User: The target, a DUF3261 domain-containing protein from Thalassotalea, offers strands and loops where greasy side chains lie among polar and charged ones. How can a small helical binder cover the former while satisfying the latter?

Target sequence: MQRYIAIIFSILLLSCSAIQQTTKVSIAKGVVLNLLPNEVGVKYYEQALLTVIQQNQQYNMLVNTQYSQGKLAIVAVSLQGMPLFELTRDVVGNVNIKRYIPLDIDPAHMLADMQLIQLPADKLSLQLSGGRLIENQNAINKHRTIYFHQQPVIEITYLENVTEFHHLQRQYKMTIKKIKAD

Starting binder: MSAAAKEELERMLEAFERSFIRQSKEIFKEANADDADFDEVLEAIRNQARDMWKKYLKIQKHIKKNQ

Modelled complex:
């Protein structure tokens, strides 16, 4: 089996700044998301197999997400257990990232992508500036598109067990497969 | 390496990955049932990943010795 970890480094070099900004995130040219705070009193634990696709290369990681006590932790590892990064957000919204490999990843952009995937469209729309969120649902699929003017910049498709995230401006895809409890 | 040996190695690595995913899931299942402390759950996830990575490295070292 191939070593995906060194190749993950090349994808993450597209991060722009190492500055820890947790309030406003430029999610695409002309589009800003005000990050929503951690909800107090919410508790959940989620595991996902994250596949990142960029430049015809595929990278896999297991992502463990903990939300409890008004705090967030994201622990990402390779499928073989190699630590990749940890991201935490404390009760007042301070974000910290610990990198185990040389990653140029912006934690604020990671949180923004997570919120765009997970939060209700009406809450996200209130926090978007310069962009517009359109969500359509049929009997089978839900589809969410972020626009700058008339141009789609981010597309999210919700399938039964898989979410596909496609950043059209920055040209990466993520496939998020939630690992169901037995 | 022969084609048969390569297929067996791939099977072993797939089984390893499935076991890792299952063990990580059990940590969260127990944490939810027990109303576990945030920092304790975080440390449990860290420790499980570290242990699995150590095991993986031992497998890789053994494979290199047999080449």
């Amino acid at each position: 089996m191939q070593r995906y970890i060194a190749i993950i480094f090349s994808i993450l070099l597209l991060s722009c700044s190492a500055i820890q900004q947790t309030t406003k995130v430029s999610i695409a040219k002309g589009v800003v998301l005000n990050l929503l705070p951690n909800e107090v009193g919410v508790k959940y634990y989620e595991q996902a197999l994250l596949t990142v696709i960029q430049q015809n290369q595929q990278y896999n990681m297991l992502v463990n997400t903990q939300y409890s006590q008004g705090k967030l932790a994201i622990v990402a590892v390779s499928l073989q257990g190699m630590p990749l990064f940890e991201l935490t957000r404390d009760v007042v919204g301070n974000v910290n990232i610990k990198r185990y490999i040389p990653l140029d990843i912006d934690p604020a952009h990671m949180l923004a992508d997570m919120q765009l995937i997970q939060l209700p469209a009406d809450k996200l729309s209130l926090q978007l500036s310069g962009g517009r969120l359109i969500e359509n649902q049929n009997a089978i699929n839900k589809h969410r598109t972020i626009y700058f003017h008339q141009q789609p910049v981010i597309e999210i498709t919700y399938l039964e067990n898989v979410t596909e995230f496609h950043h059209l401006q920055r040209q990466y895809k993520m496939t998020i497969k939630k690992i169901k409890a037995d | 390496m022969s084609a048969a040996a390569k297929e067996e190695l791939e099977r072993m690595l797939e089984a390893f990955e499935r076991s890792f995913i299952r063990q990580s899931k059990e940590i969260f299942k127990e944490a939810n049932a027990d109303d576990a402390d945030f920092d304790e759950v975080l440390e449990a996830i860290r420790n499980q990943a570290r242990d699995m990575w150590k095991k993986y490295l031992k497998i890789q070292k053994h494979i290199k010795k047999n080449q």

Reply: It has to match both shape and chemistry, here using two helices joined by a loop. All structures and changes in binding discussed are predictions, not measurements. Each round is compared with the parent sequence, the best design up to that point.

User: Rate R11E as positive, negative, or null for affinity.

Reply: Positive, most likely. Neither Arg11 nor Glu11, in the binder's first helix, keeps any steady contact with the target. Small shifts elsewhere include a new backbone hydrogen bond between binder Ile21 and target Gln47, but the contacts do not clearly explain the gain. R11E joins the parent sequence.

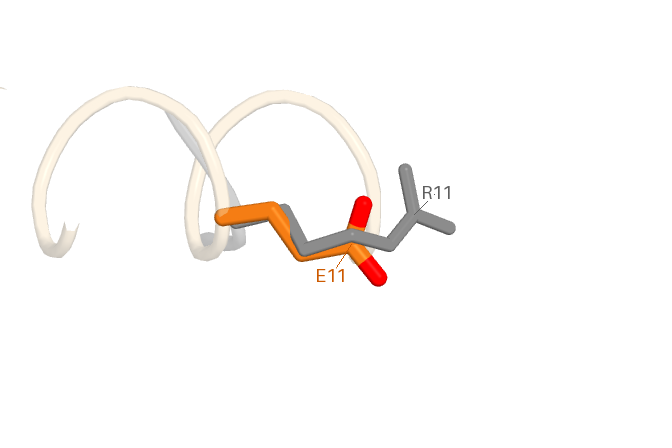
R11E, with no target residue near enough to draw; close-ups show old side chains in gray, new ones in orange and target residues in blue. Only one of the repeated predictions is pictured each time, with dashes for its possible hydrogen bonds; the discussion ignores those that don't recur across predictions.

User: What do E17K and F38L together do to binding?

Reply: They are predicted to weaken it greatly. In the parent, Glu17 touches target Leu79 and hydrogen-bonds to Gln80, while Phe38, in the second helix, rests against target Gln66, Lys71, Leu72 and Ala73. The variant cannot be placed reliably, so either the charge reversal or the lost ring could be responsible.

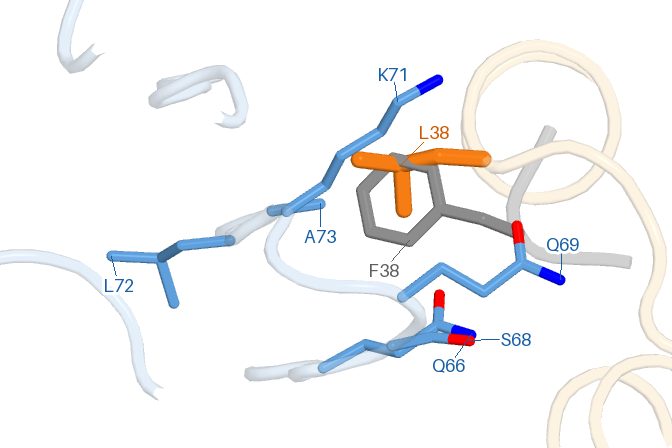
F38L beside target Gln66, Ser68, Gln69, Lys71, Leu72 and Ala73.

User: Give a verdict on W53T: tighter, looser, or same binding?

Reply: Tighter, by prediction. Trp53, in the second helix, lies across the target loop from Gln80 to Pro83. The smaller Thr53 instead hydrogen-bonds to the backbone of target Gly81, suggesting that a compact polar group suits this loop. Binder Glu17 loses its contacts, while Ile27 gains one with target Tyr45. W53T is carried forward.

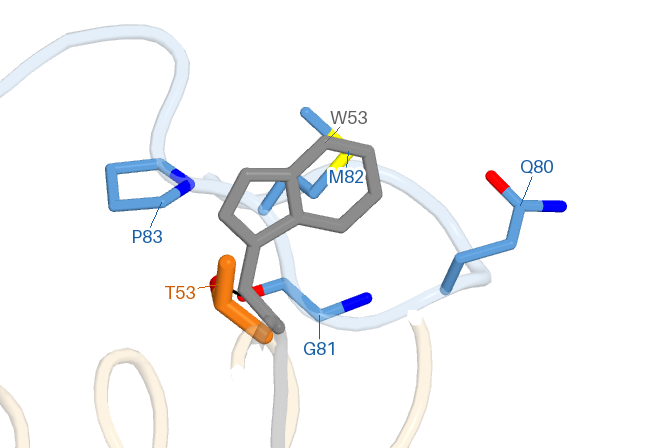
W53T beside target Gln80, Gly81, Met82 and Pro83.

User: Might the F28Y, V41I variant be expected to bind more poorly?

Reply: No; binding should be similar. In the first helix, Tyr28 retains phenylalanine's contacts with target Tyr45 and Ala181, reaches Glu46 and Gln47, and hydrogen-bonds to the backbones of Gln47 and Ile179. Binder Ile41 touches target Gln66, as valine does. The added bonds bring no evident net gain, and the parent stays.

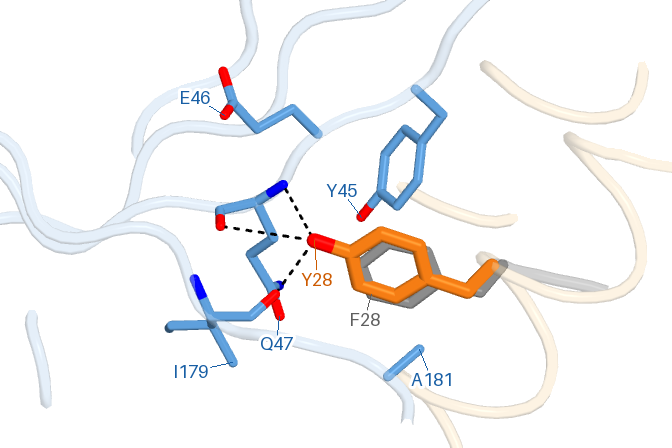
F28Y among target Tyr45, Glu46, Gln47, Ile179 and Ala181.

User: Would I45E with T53Y be a step backward?

Reply: Yes, predicted binding worsens sharply, and no dependable arrangement emerges. Binder Ile45, in the second helix, sits against target Tyr45, Asn64 and Val75, where burying a charge could be costly. Tyrosine at 53 also puts bulk back beside target Gly81. The two effects cannot be separated.

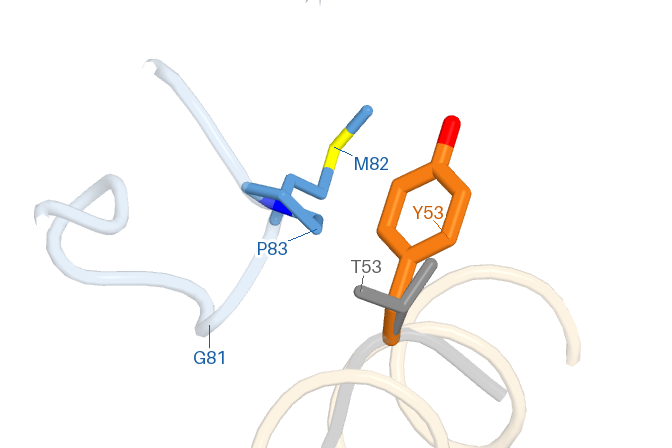
T53Y near target Gly81, Met82 and Pro83, with the variant laid onto the earlier design's pose.

User: Rate I45V as positive, negative, or null.

Reply: Null, most likely. Valine loses isoleucine's contact with target Tyr45 but keeps Asn64 and Val75. A slightly shorter branched, nonpolar side chain apparently suffices. The parent keeps Ile45.

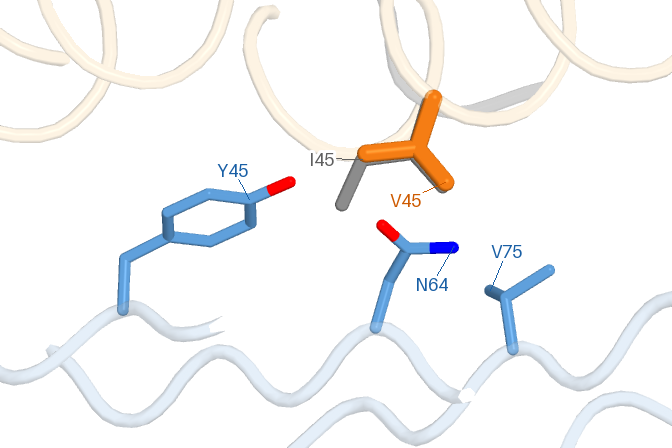
I45V beside target Tyr45, Asn64 and Val75.

User: What does F20P with R46I do to binding?

Reply: The pair is predicted to weaken it substantially. Binder Phe20 touches target Leu62; proline makes no lasting contact and may distort the first helix. In the second helix, Ile46 touches target Glu86 but cannot reproduce arginine's salt bridge to it. Either loss could matter.

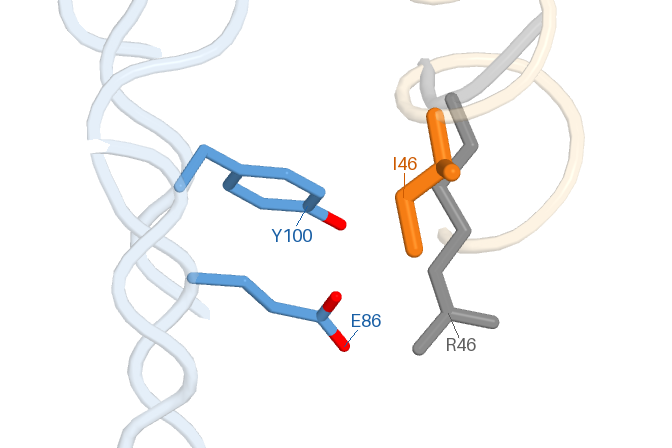
R46I near target Glu86 and Tyr100.

User: And the verdict on F28A with F38N: tighter, looser, or the same?

Reply: Much looser in the prediction, with the binder's position left uncertain. The pair removes two rings, one against target Tyr45 and Ala181, the other against the stretch from target Gln66 to Ala73. Losing so much nonpolar surface is a plausible cause, though each replacement's share is unknown.

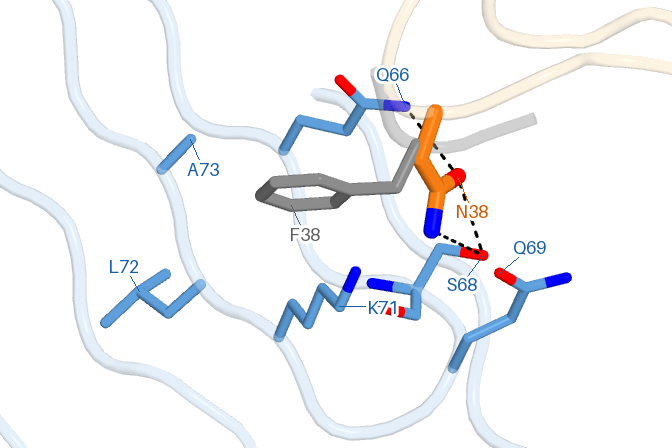
F38N beside target Gln66, Ser68, Gln69, Lys71, Leu72 and Ala73.

User: Might R46G be expected to bind more poorly?

Reply: Yes, poorer binding is expected. Glycine gives up the salt bridge to target Glu86 and offers no contact in return, and binder Leu42 loses touch with target Ala73. Glycine's flexibility may also loosen the helix.

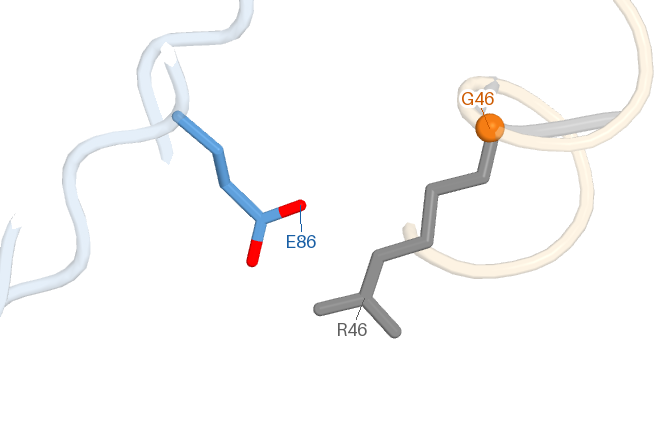
R46G near target Glu86.

User: Would A36Q set the binder back?

Reply: Yes, a long way, according to the prediction. Ala36, in the binder's loop, only grazes target Lys43 and Gln69, yet the glutamine variant has no trustworthy placement. Perhaps the loop needs a small residue here; such slight contacts leave the cause unclear.

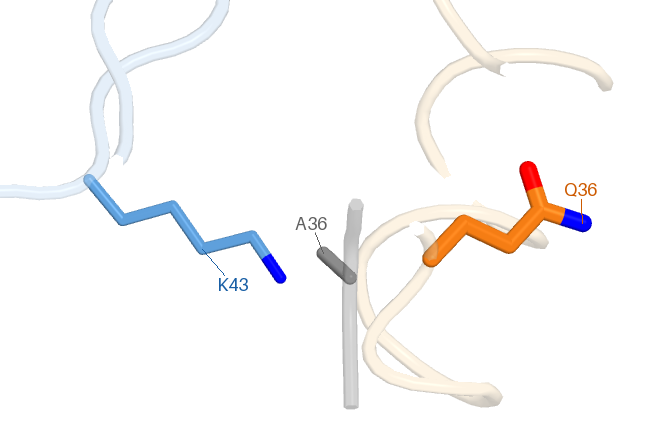
A36Q near target Lys43.

User: Rate F28Y with R46Y: positive, negative, or null?

Reply: Positive, most likely. Binder Tyr28 again hydrogen-bonds to the backbones of target Gln47 and Ile179. Binder Tyr46 trades the salt bridge for contacts with target Val75, Pro83, Glu86 and Tyr100, hydrogen-bonding to the last two. A ring tipped with a hydroxyl seems suited to this mixed patch. Since F28Y with V41I is neutral, R46Y is a tempting explanation, but it is never tried alone. Both replacements enter the parent sequence.

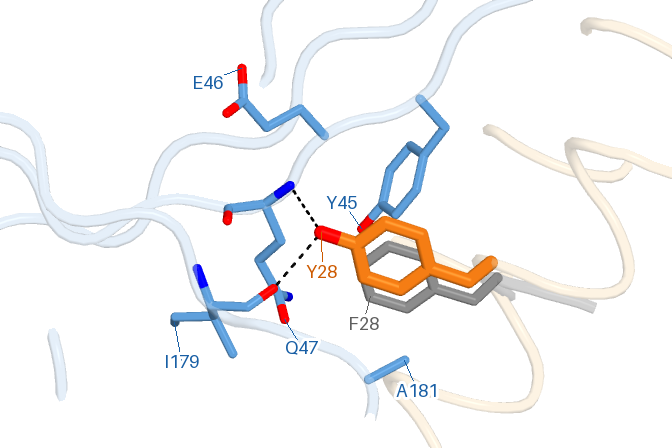
F28Y surrounded by target Tyr45, Glu46, Gln47, Ile179 and Ala181.

User: What do D34Q and I45M do to binding?

Reply: They should weaken it severely, and the model settles on no reliable complex. Asp34, in the binder's loop, merely brushes target Lys43, though its charge might help. Methionine, longer and unbranched, may fit poorly where isoleucine meets target Tyr45, Asn64 and Val75.

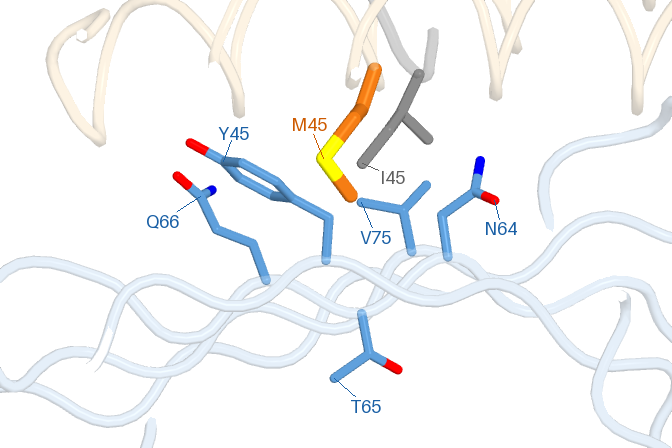
I45M among target Tyr45, Asn64, Thr65, Gln66 and Val75.

User: Give a verdict on A31R: tighter, looser, or the same?

Reply: Far looser, as computed. Ala31, late in the first helix, lies against target Tyr45. A long, charged arginine may not fit there, although the variant's placement is too uncertain to show a clash.

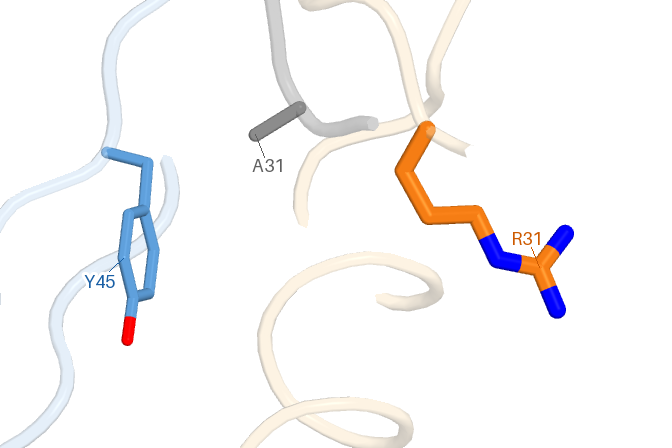
A31R beside target Tyr45, with the variant laid onto the earlier design's pose.

User: Might A33S with I45M be expected to bind more poorly?

Reply: Yes, much poorer binding is expected, again without a credible docking. The parent's loop residue Ala33 hydrogen-bonds to target Lys43 through its backbone, which serine could in principle also do. Both variants carrying I45M fare badly, casting suspicion on methionine, but each includes a loop replacement too.

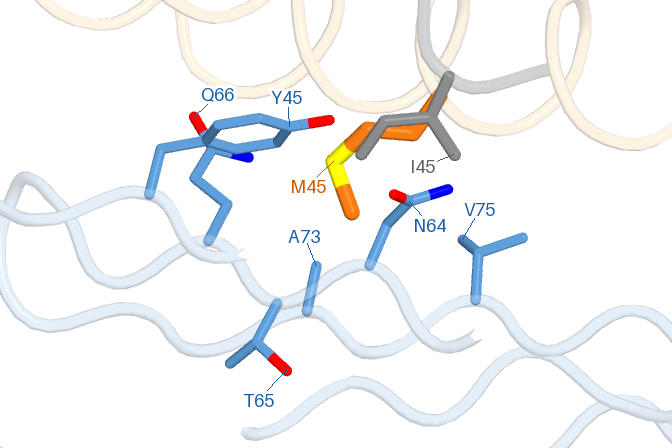
I45M among target Tyr45, Asn64, Thr65, Gln66, Ala73 and Val75.

User: Would Y28D with F38W be a step backward?

Reply: Yes, predicted binding worsens greatly. Binder Asp28 keeps only the contact with target Tyr45, losing tyrosine's hydrogen bonds. Of phenylalanine's partners, binder Trp38 retains only target Lys71, so a larger ring does not guarantee more contact. Both sites deteriorate, leaving the blame unresolved.

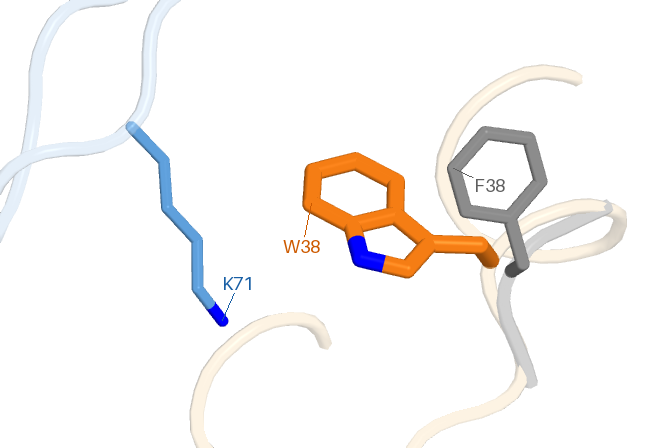
F38W beside target Lys71, with the old binder laid onto the new pose.

User: Which design comes out best, and what does this target want?

Reply: The best carries R11E, F28Y, R46Y and W53T, and is predicted to bind far better than the start, with a confidently modelled interface.

Its sequence: MSAAAKEELEEMLEAFERSFIRQSKEIYKEANADDADFDEVLEAIYNQARDMTKKYLKIQKHIKKNQ

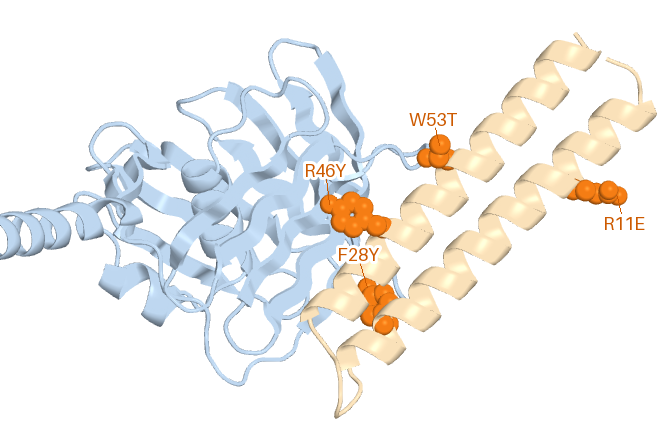
The final complex, with the target pale blue, the binder pale orange and side chains that differ from the start as orange spheres.

On the first helix, the predictions favor Phe20 against target Leu62 and Ile179, an aromatic ring at 28 beside target Tyr45, and a small Ala31. On the second, they favor Phe38 against target Gln66 and Lys71 to Ala73, isoleucine or valine at 45, tyrosine at 46 reaching target Glu86 and Tyr100, and a compact hydrogen-bonding threonine at 53 beside target Gly81. Away from the interface, they prefer glutamate to arginine at 11.

They argue against arginine at 31, glutamine at 36 and glycine at 46. With less certainty, because these replacements come in pairs, they also discourage proline at 20, losing the ring at 28, replacing Phe38, and putting glutamate or methionine at 45.